Designing a minibinder against a blue copper domain

The target was a blue (type 1) copper domain-containing protein from an Actinomycetes bacterium.

Target sequence: MGATVIKAVPSLRFDAKTYGPVSAGDVTIGYSNEDSVRHTLILAKGDTKVPNFKLVIGKKGDVDSGTVTLEKGEYTLICDVPGHSNMRATLTVE

Starting minibinder: SAFFNDVTDADIERYIRYIKRRFRRGLITETTVIEEAKRYYLRNGGEEENLADLVAYVESLLA

Predicted starting complex, target first:
């Protein structure tokens, strides 16, 4: 139940503004690049970055995935590449 | 934010604004702006893996 797939899409966006809900606990996140530039994915809850979790997709067609333990709440999906500050979405964990 | 331990585009742009004025007046070179931006970025939680992206972003701000 704890799984979601996220795409980076042109221009400098995730393919949705909201994701989930997913169940709290271990969540598997897939990340694919449909854009032409490098993108990253990190998570934050409020002002706190989720530690030890980052996905990187370097070129169009690249994929990455990882599993992260998440608590109930709302998380922000962020691409931390300089210049991509509007590339954000939310993930609801229940 | 401070707890985020990452530097945002707004932070980079704010820091660069002062240096950019000096660059536009011919007081410093583009290379100097880029090296200062890299130093600022890394000092404030930016990751080395993003440095090439940072350089591209700073170049776009100077254009």
């Amino acid at each position: 139940m704890g799984a979601t797939v996220i795409k980076a899409v042109p221009s400098l966006r995730f393919d949705a503004k909201t994701y989930g809900p997913v169940s709290a606990g271990d969540v598997t996140i897939g990340y694919s690049n449909e854009d032409s530039v490098r993108h990253t994915l990190i998570l934050a809850k409020g002002d706190t970055k989720v530690p030890n979790f980052k996905l990187v997709i370097g070129k169009k067609g690249d994929v990455d995935s990882g599993t992260v333990t998440l608590e109930k709440g709302e998380y922000t999906l962020i691409c931390d590449v300089p210049g991509h500050s509007n590339m954000r979405a939310t993930l609801t964990v229940e | 934010s401070a707890f985020f331990n990452d530097v945002t585009d707004a932070d980079i742009e704010r820091y660069i604004r002062y240096i950019k004025r000096r660059f536009r007046r011919g007081l410093i070179t583009e290379t100097t702006v880029i090296e200062e931006a890299k130093r600022y970025y890394l000092r404030n939680g930016g990751e080395e893996e993003n440095l090439a992206d940072l350089v591209a972003y700073v170049e776009s701000l100077l254009a």

No experiment stands behind the structures or binding outcomes described here; all were computed predictions.

The first variant changed binder Asp53 to Trp, and the predicted verdict for binding was severe impairment. In the starting design, this helix 3 aspartate formed a salt bridge with target Arg38 and rested against target Val81. With tryptophan, the binder could not be placed reliably on the target. Lost charge pairing and added bulk were both plausible causes, and the starting sequence remained the working design.

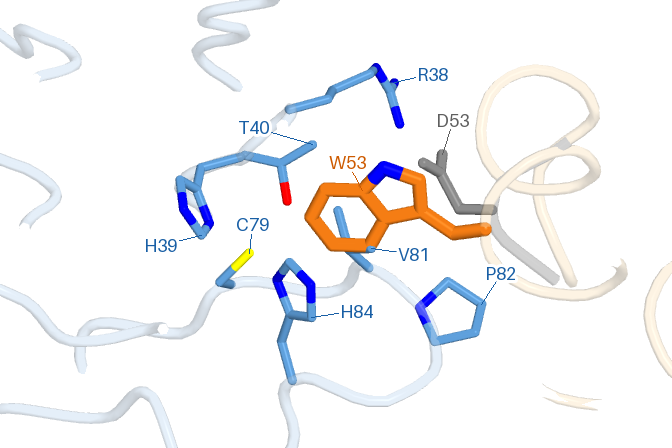
Binder Asp53 to Trp, overlaid on the earlier pose near target Arg38 and Val81, with the old side chain gray, the new one orange and target residues blue. These views use one predicted model apiece and draw its polar contacts as dashes; a bond that most other predictions lack is treated as absent in the text.

In silico, swapping binder Asp53 to Tyr lowered affinity sharply. Again no dependable binding arrangement emerged, and the swap was dropped. Tyrosine can hydrogen bond through its hydroxyl, but a neutral ring was probably a poor substitute for a carboxylate beside target Arg38.

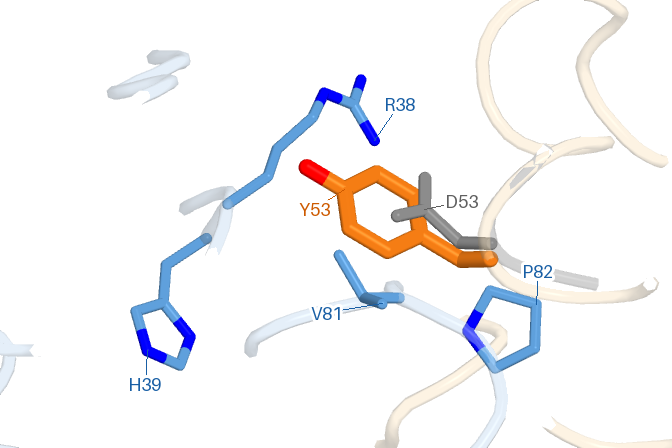
Binder Asp53 to Tyr, overlaid on the earlier pose near target Arg38, His39 and Val81.

Changing binder Phe3 to Leu, in the N-terminal loop, was expected to leave binding about as it was. The phenylalanine lay against target Asp47, which leucine only grazed. That contact apparently contributed little in this design, and Phe3 stayed.

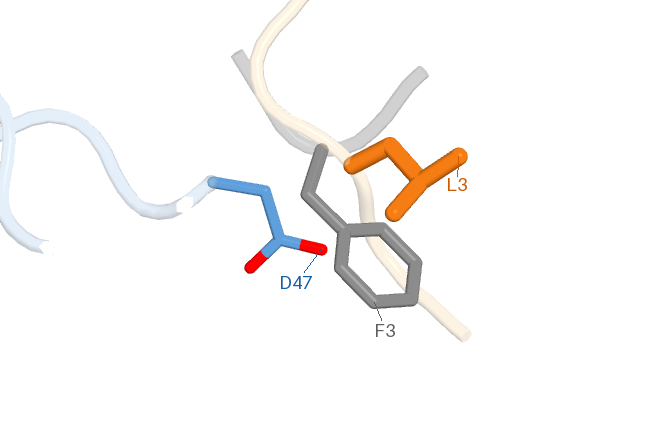
Binder Phe3 to Leu beside target Asp47.

When binder Tyr57 to Asn was introduced in helix 3, the computed verdict was much weaker binding. The tyrosine had covered target Pro82 and Gly83, whereas the variant had no trustworthy placement and was set aside. Aromatic rings pack well against proline and the exposed backbone of glycine, a job that a short polar amide probably could not do.

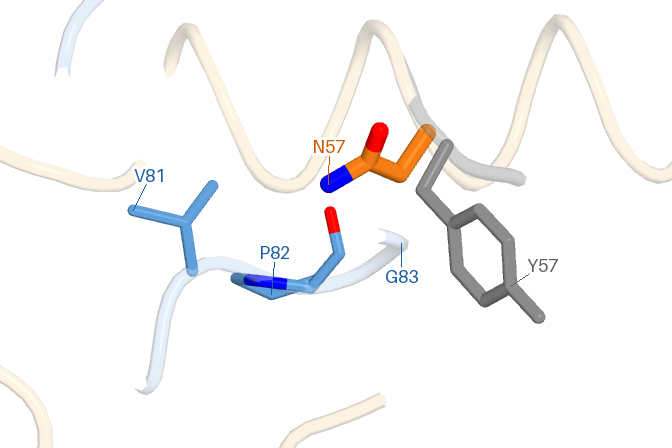
Binder Tyr57 to Asn, overlaid on the earlier pose near target Pro82 and Gly83.

In the model, swapping binder Glu49 to Asp raised affinity. This helix 3 residue kept its salt bridges with target Arg38 and Lys54, and its backbone gained a hydrogen bond to that arginine. Shortening the side chain by a methylene may have let the helix settle closer without giving up the charge. This variant became the working design.

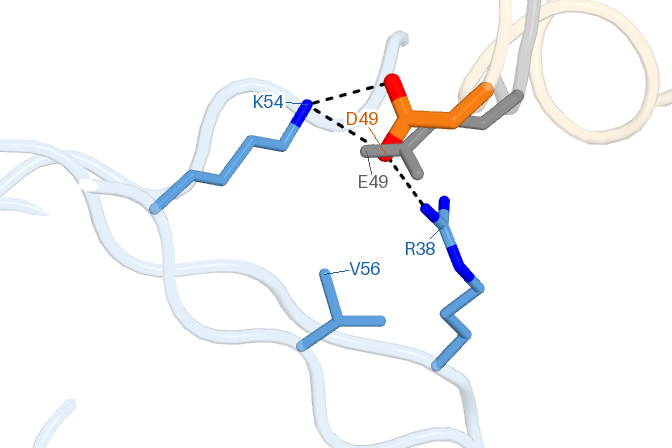
Binder Glu49 to Asp with target Arg38, Lys54 and Val56.

Together, binder Phe3 to Lys and Asn50 to Gln were expected to weaken binding. Position 3 only brushed target Asp47 either way. In helix 3, glutamine retained the asparagine's hydrogen bonds to target Arg38 and Asp80 and its packing on Pro82, and even reached target Lys54. Elsewhere, however, binder Phe4 lost contact with target Asp47 and Thr48, and binder Glu47 lost its salt bridge to target Lys49. These losses may have outweighed the local gain, though neither swap could be blamed alone. Neither was kept.

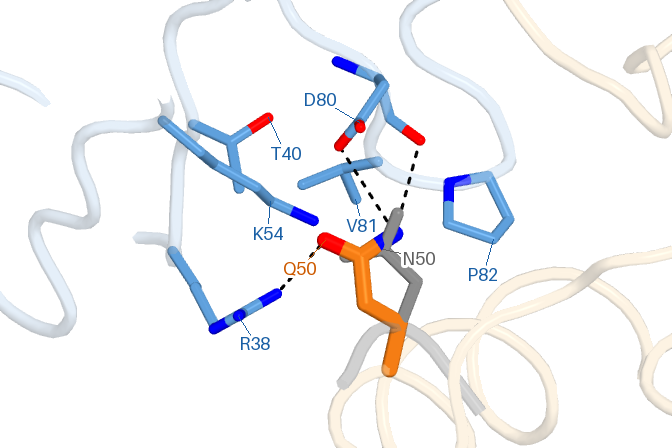
Binder Asn50 to Gln among target Arg38, Lys54, Asp80 and Pro82.

With the binder loop swaps Phe4 to Gln and Glu47 to Asp, the predicted verdict was improved binding. Phe4 had occupied a target patch including Ile42, Ala44, Lys49 and Ile78. Glutamine made no lasting contact, but binder Phe3 moved onto target Ala44, Lys49 and Ile78. The binder's new Asp47 kept the salt bridge to target Lys54, lost the one to target Lys49, and remained near the like charge of target Asp80. The handover between phenylalanines may have suited the loop, but its effect could not be separated from that of the shorter acid. Both swaps entered the working design.

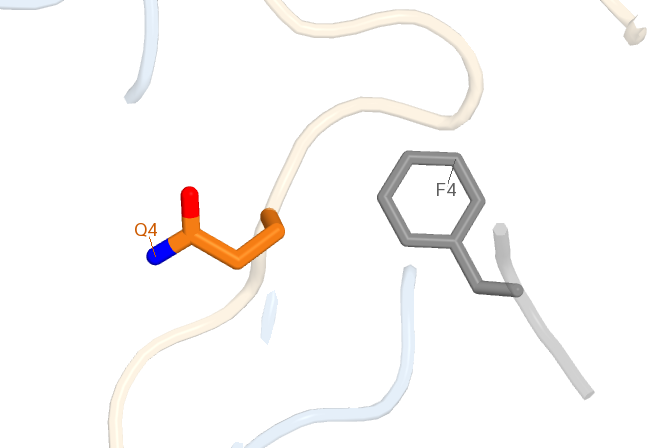
Binder Phe4 to Gln, with the old binder overlaid on the new pose and no target residue near enough to draw.

In silico, changing binder Asn5 to Gly increased affinity. The asparagine had only skimmed target Ile78, Asp80 and Arg88, and glycine hardly touched the target. The gains appeared nearby: the backbone of binder Ser1 hydrogen bonded to that of target Asp47, and the backbone of binder Gln4 to target Arg88. Glycine allows backbone angles that most residues disfavor, which perhaps helped the loop lie along the target. Gly5 was carried forward.

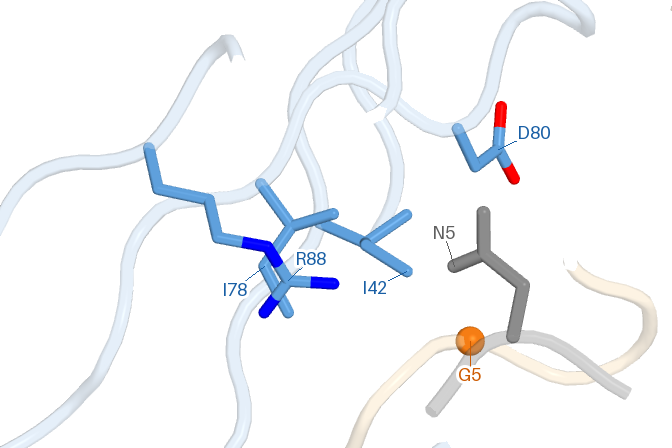
Binder Asn5 to Gly near target Ile78, Asp80 and Arg88.

Pairing binder Ile12 to Val with Tyr57 to Ser was expected to weaken binding greatly. No reliable complex emerged, and the pair was discarded. Ile12, in helix 1, had scarcely reached target Pro82, while Tyr57 had lain across target Pro82 and Gly83. Given the earlier asparagine result, loss of the ring was the likelier cause, although the valine could have contributed.

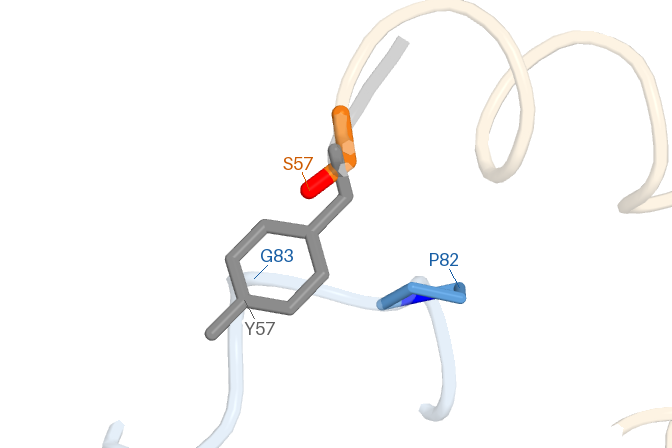
Binder Tyr57 to Ser, overlaid on the earlier pose beside target Pro82 and Gly83.

When binder Tyr57 to Leu was introduced, the modelled verdict was impaired binding. Leucine still packed against target Pro82 but no longer covered Gly83. A hydrophobic side chain thus seemed to do part of the job, preserving a defined complex where the small polar ones had not, while the broad ring did more. Tyr57 was retained.

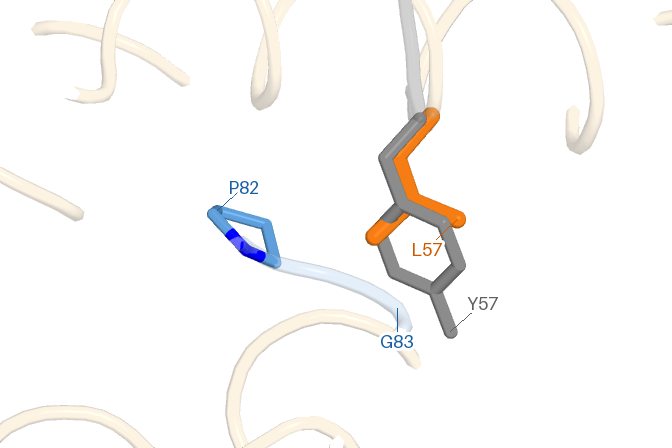
Binder Tyr57 to Leu beside target Pro82 and Gly83.

By computation, binder Ser1 to Ala with Gln4 to Leu lowered affinity steeply. Position 1 lost its backbone hydrogen bond with target Asp47, and position 4 lost its own to target Arg88. The backbone of binder Phe3 also let go of target Gly46 and Arg88. These were all main-chain bonds on the binder's side, so the more hydrophobic side chains presumably acted by altering how the loop lay. Their separate effects were unknown, and both were dropped.

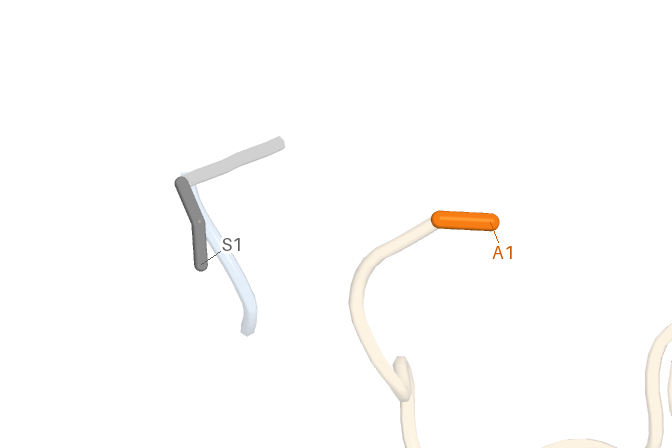
Binder Ser1 to Ala, with the old binder overlaid on the new pose and no target residue within drawing range.

Binder Phe3 to Leu, tried again on the current working design, was expected to weaken binding. By now Phe3 sat on target Ala44, Asp47, Lys49 and Ile78. Leucine kept most of that packing but lost the backbone hydrogen bonds to target Gly46 and Arg88, and the neighboring loop bonds rearranged. The swap was not adopted. A once neutral change had become costly, probably because position 3 had inherited the patch from Phe4.

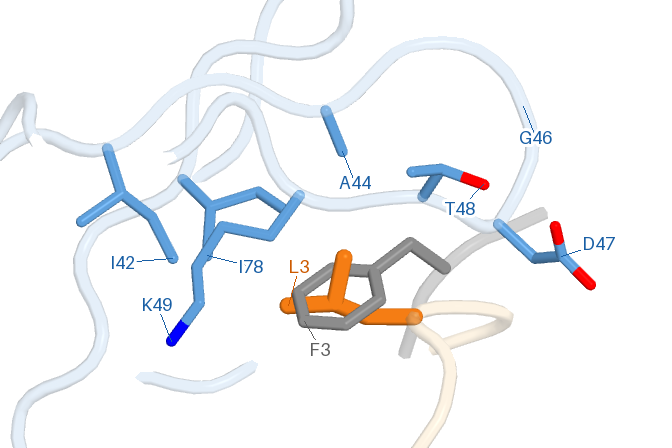
Binder Phe3 to Leu among target Ala44, Gly46, Asp47, Lys49 and Ile78.

With binder Asp6 to Thr and Asp9 to Gly, the predicted verdict was a large loss of binding. Asp6, in the loop, had formed a salt bridge with target Lys49. Asp9, in helix 1, had hydrogen bonded to the backbone of target Gly83 and Ser85 and to the serine's side chain. Their replacements made only glancing contact, the binder shifted, and backbone bonds from its N-terminal loop were lost. Binder Glu13 reached target Gly83 and His84, evidently without compensating. Either aspartate, or both, could have mattered, and both stayed.

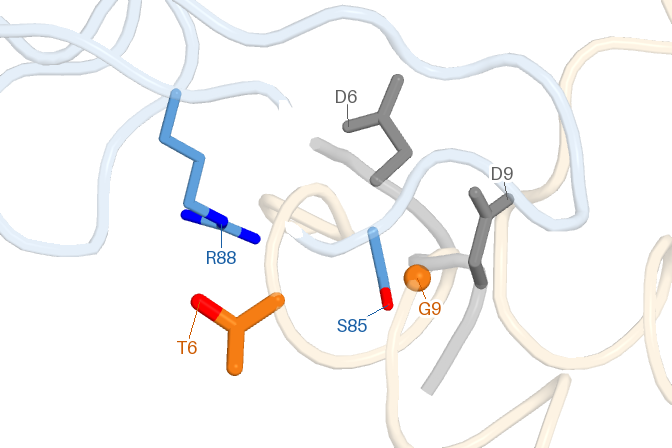
Binder Asp9 to Gly and Asp6 to Thr near target Ser85 and Arg88, with the old binder overlaid on the new pose.

In silico, binder Asp49 to Gln with Leu54 to Arg reduced affinity drastically. The variant had no credible docked arrangement and was rejected. The first swap removed the charge paired with target Arg38 and Lys54. The second replaced a hydrophobic helix 3 contact on target Pro82 with a long cation. Both made the helix less negative near basic target residues, a plausible but unproven explanation.

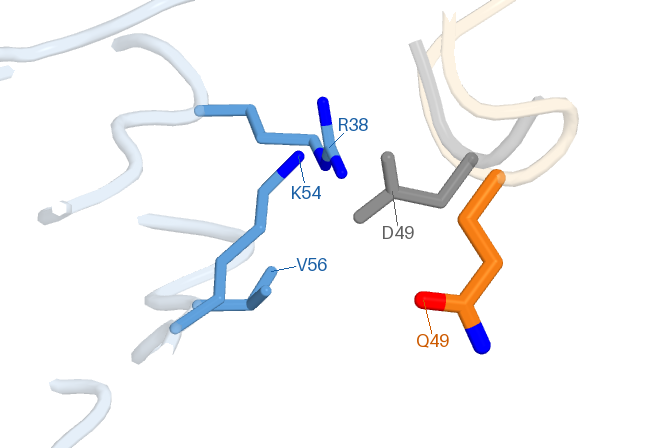
Binder Asp49 to Gln, overlaid on the earlier pose near target Arg38 and Lys54.

Binder Ala2 to Val with Asp49 to Ser was expected to leave binding essentially unchanged. Serine traded the aspartate's salt bridges and backbone bond for a hydrogen bond to target Lys54. Valine packed against target Thr76 and Ile78, whereas alanine had hardly met the target, and binder Phe3 gained packing while the loop lost backbone bonds. Gains and losses may have cancelled, or the charge at 49 may have mattered less than its contacts suggested. The working design stood.

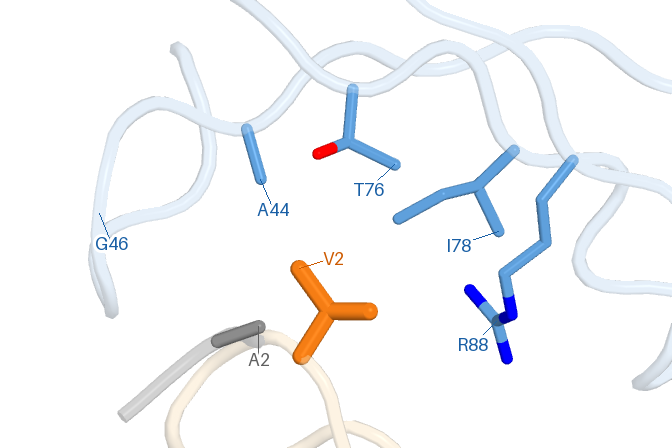
Binder Ala2 to Val near target Thr76, Ile78 and Arg88.

When binder Leu54 to Val was introduced, the computed verdict was severely impaired binding. Leucine had pressed against target Pro82, which the shorter valine barely reached. Binder Asp53 picked up contact with that proline, and binder Ser1 lost its bond to target Asp47. Reach seemed to matter as well as hydrophobicity, and valine's lower helix propensity may have added to the cost. Leu54 remained.

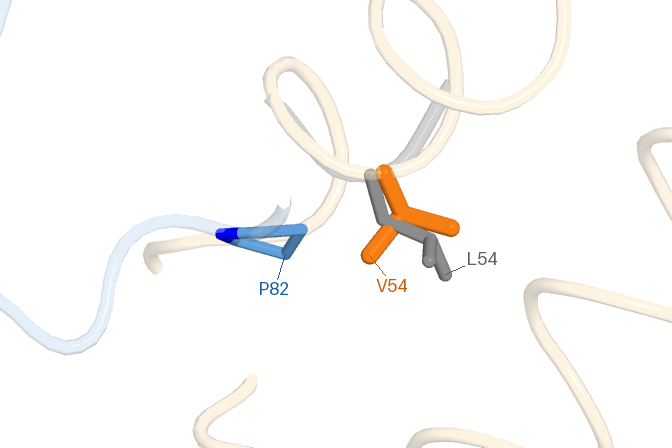
Binder Leu54 to Val beside target Pro82.

In the model, swapping binder Asp53 to Lys cut affinity heavily. A positive charge replaced the salt-bridge partner of target Arg38, and the binder could no longer be positioned with confidence. Repulsion was plausible, but what the lysine, tyrosine and tryptophan variants shared was the loss of a small acid. Asp53 was kept.

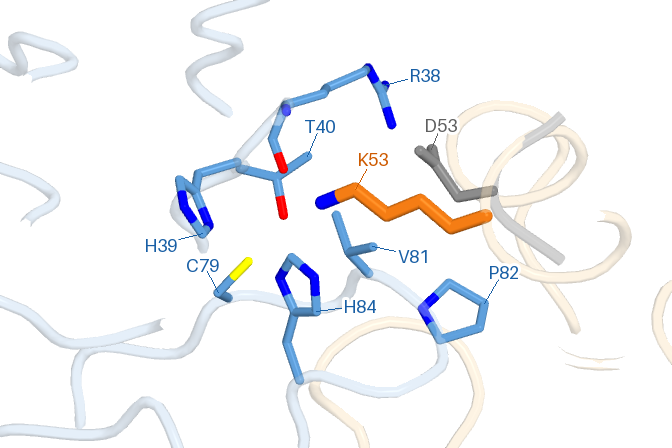
Binder Asp53 to Lys, overlaid on the earlier pose near target Arg38, Val81 and Pro82.

Binder Ser1 to Thr with Asn50 to Arg was expected to weaken binding markedly. No dependable complex was obtained, and neither swap was adopted. Asn50 had linked target Arg38 and Asp80, where a long, positive arginine would probably fit poorly. Threonine might also have disturbed the backbone bond from position 1 to target Asp47, so the cause remained open.

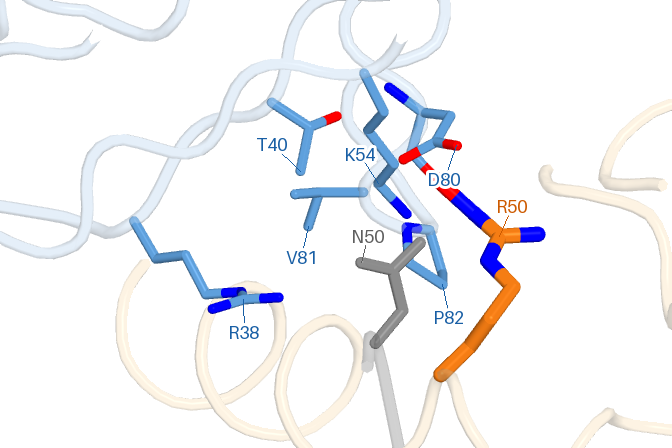
Binder Asn50 to Arg, overlaid on the earlier pose near target Arg38, Asp80 and Pro82.

The best design overall carried Phe4 to Gln, Asn5 to Gly, Glu47 to Asp and Glu49 to Asp. It was predicted to bind far better than the starting design, with a confidently modelled interface.

Final sequence: SAFQGDVTDADIERYIRYIKRRFRRGLITETTVIEEAKRYYLRNGGDEDNLADLVAYVESLLA

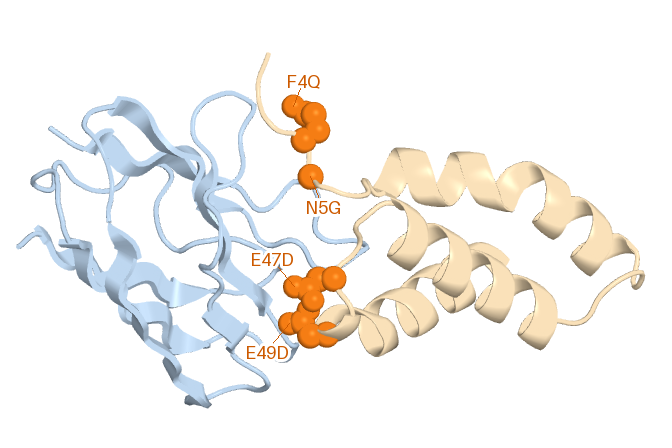
The whole final complex, with the target pale blue, the binder pale orange and side chains that differ from the start as orange spheres.

Taken together, the predictions favored a binder that covered target Pro82 and Gly83 with sizeable hydrophobic side chains and met target Arg38 and Lys54 with short acids. Binder Leu54 and the ring of Tyr57 served the first role, alongside Tyr41, which was never varied. Binder Asp53, Asp49 and Asp47 served the second, with the strongest evidence for Asp53 and some latitude at 49. Paired swaps also supported a compact amide at binder position 50, between target Arg38 and Asp80, and aspartates at binder positions 6 and 9, facing target Lys49 and the Gly83 to Ser85 loop respectively.

At the binder's N terminus, the predictions favored Phe3 on the target patch around Ala44 and Ile78, with polar residues at 1 and 4 and glycine at 5, in a loop that hydrogen bonded through its backbone. They disfavored aromatic or positive residues at binder position 53, a shorter side chain at 54 and loss of the ring at 57. Less certainly, they also argued against longer side chains at 50 and against making positions 1 and 4 more hydrophobic together.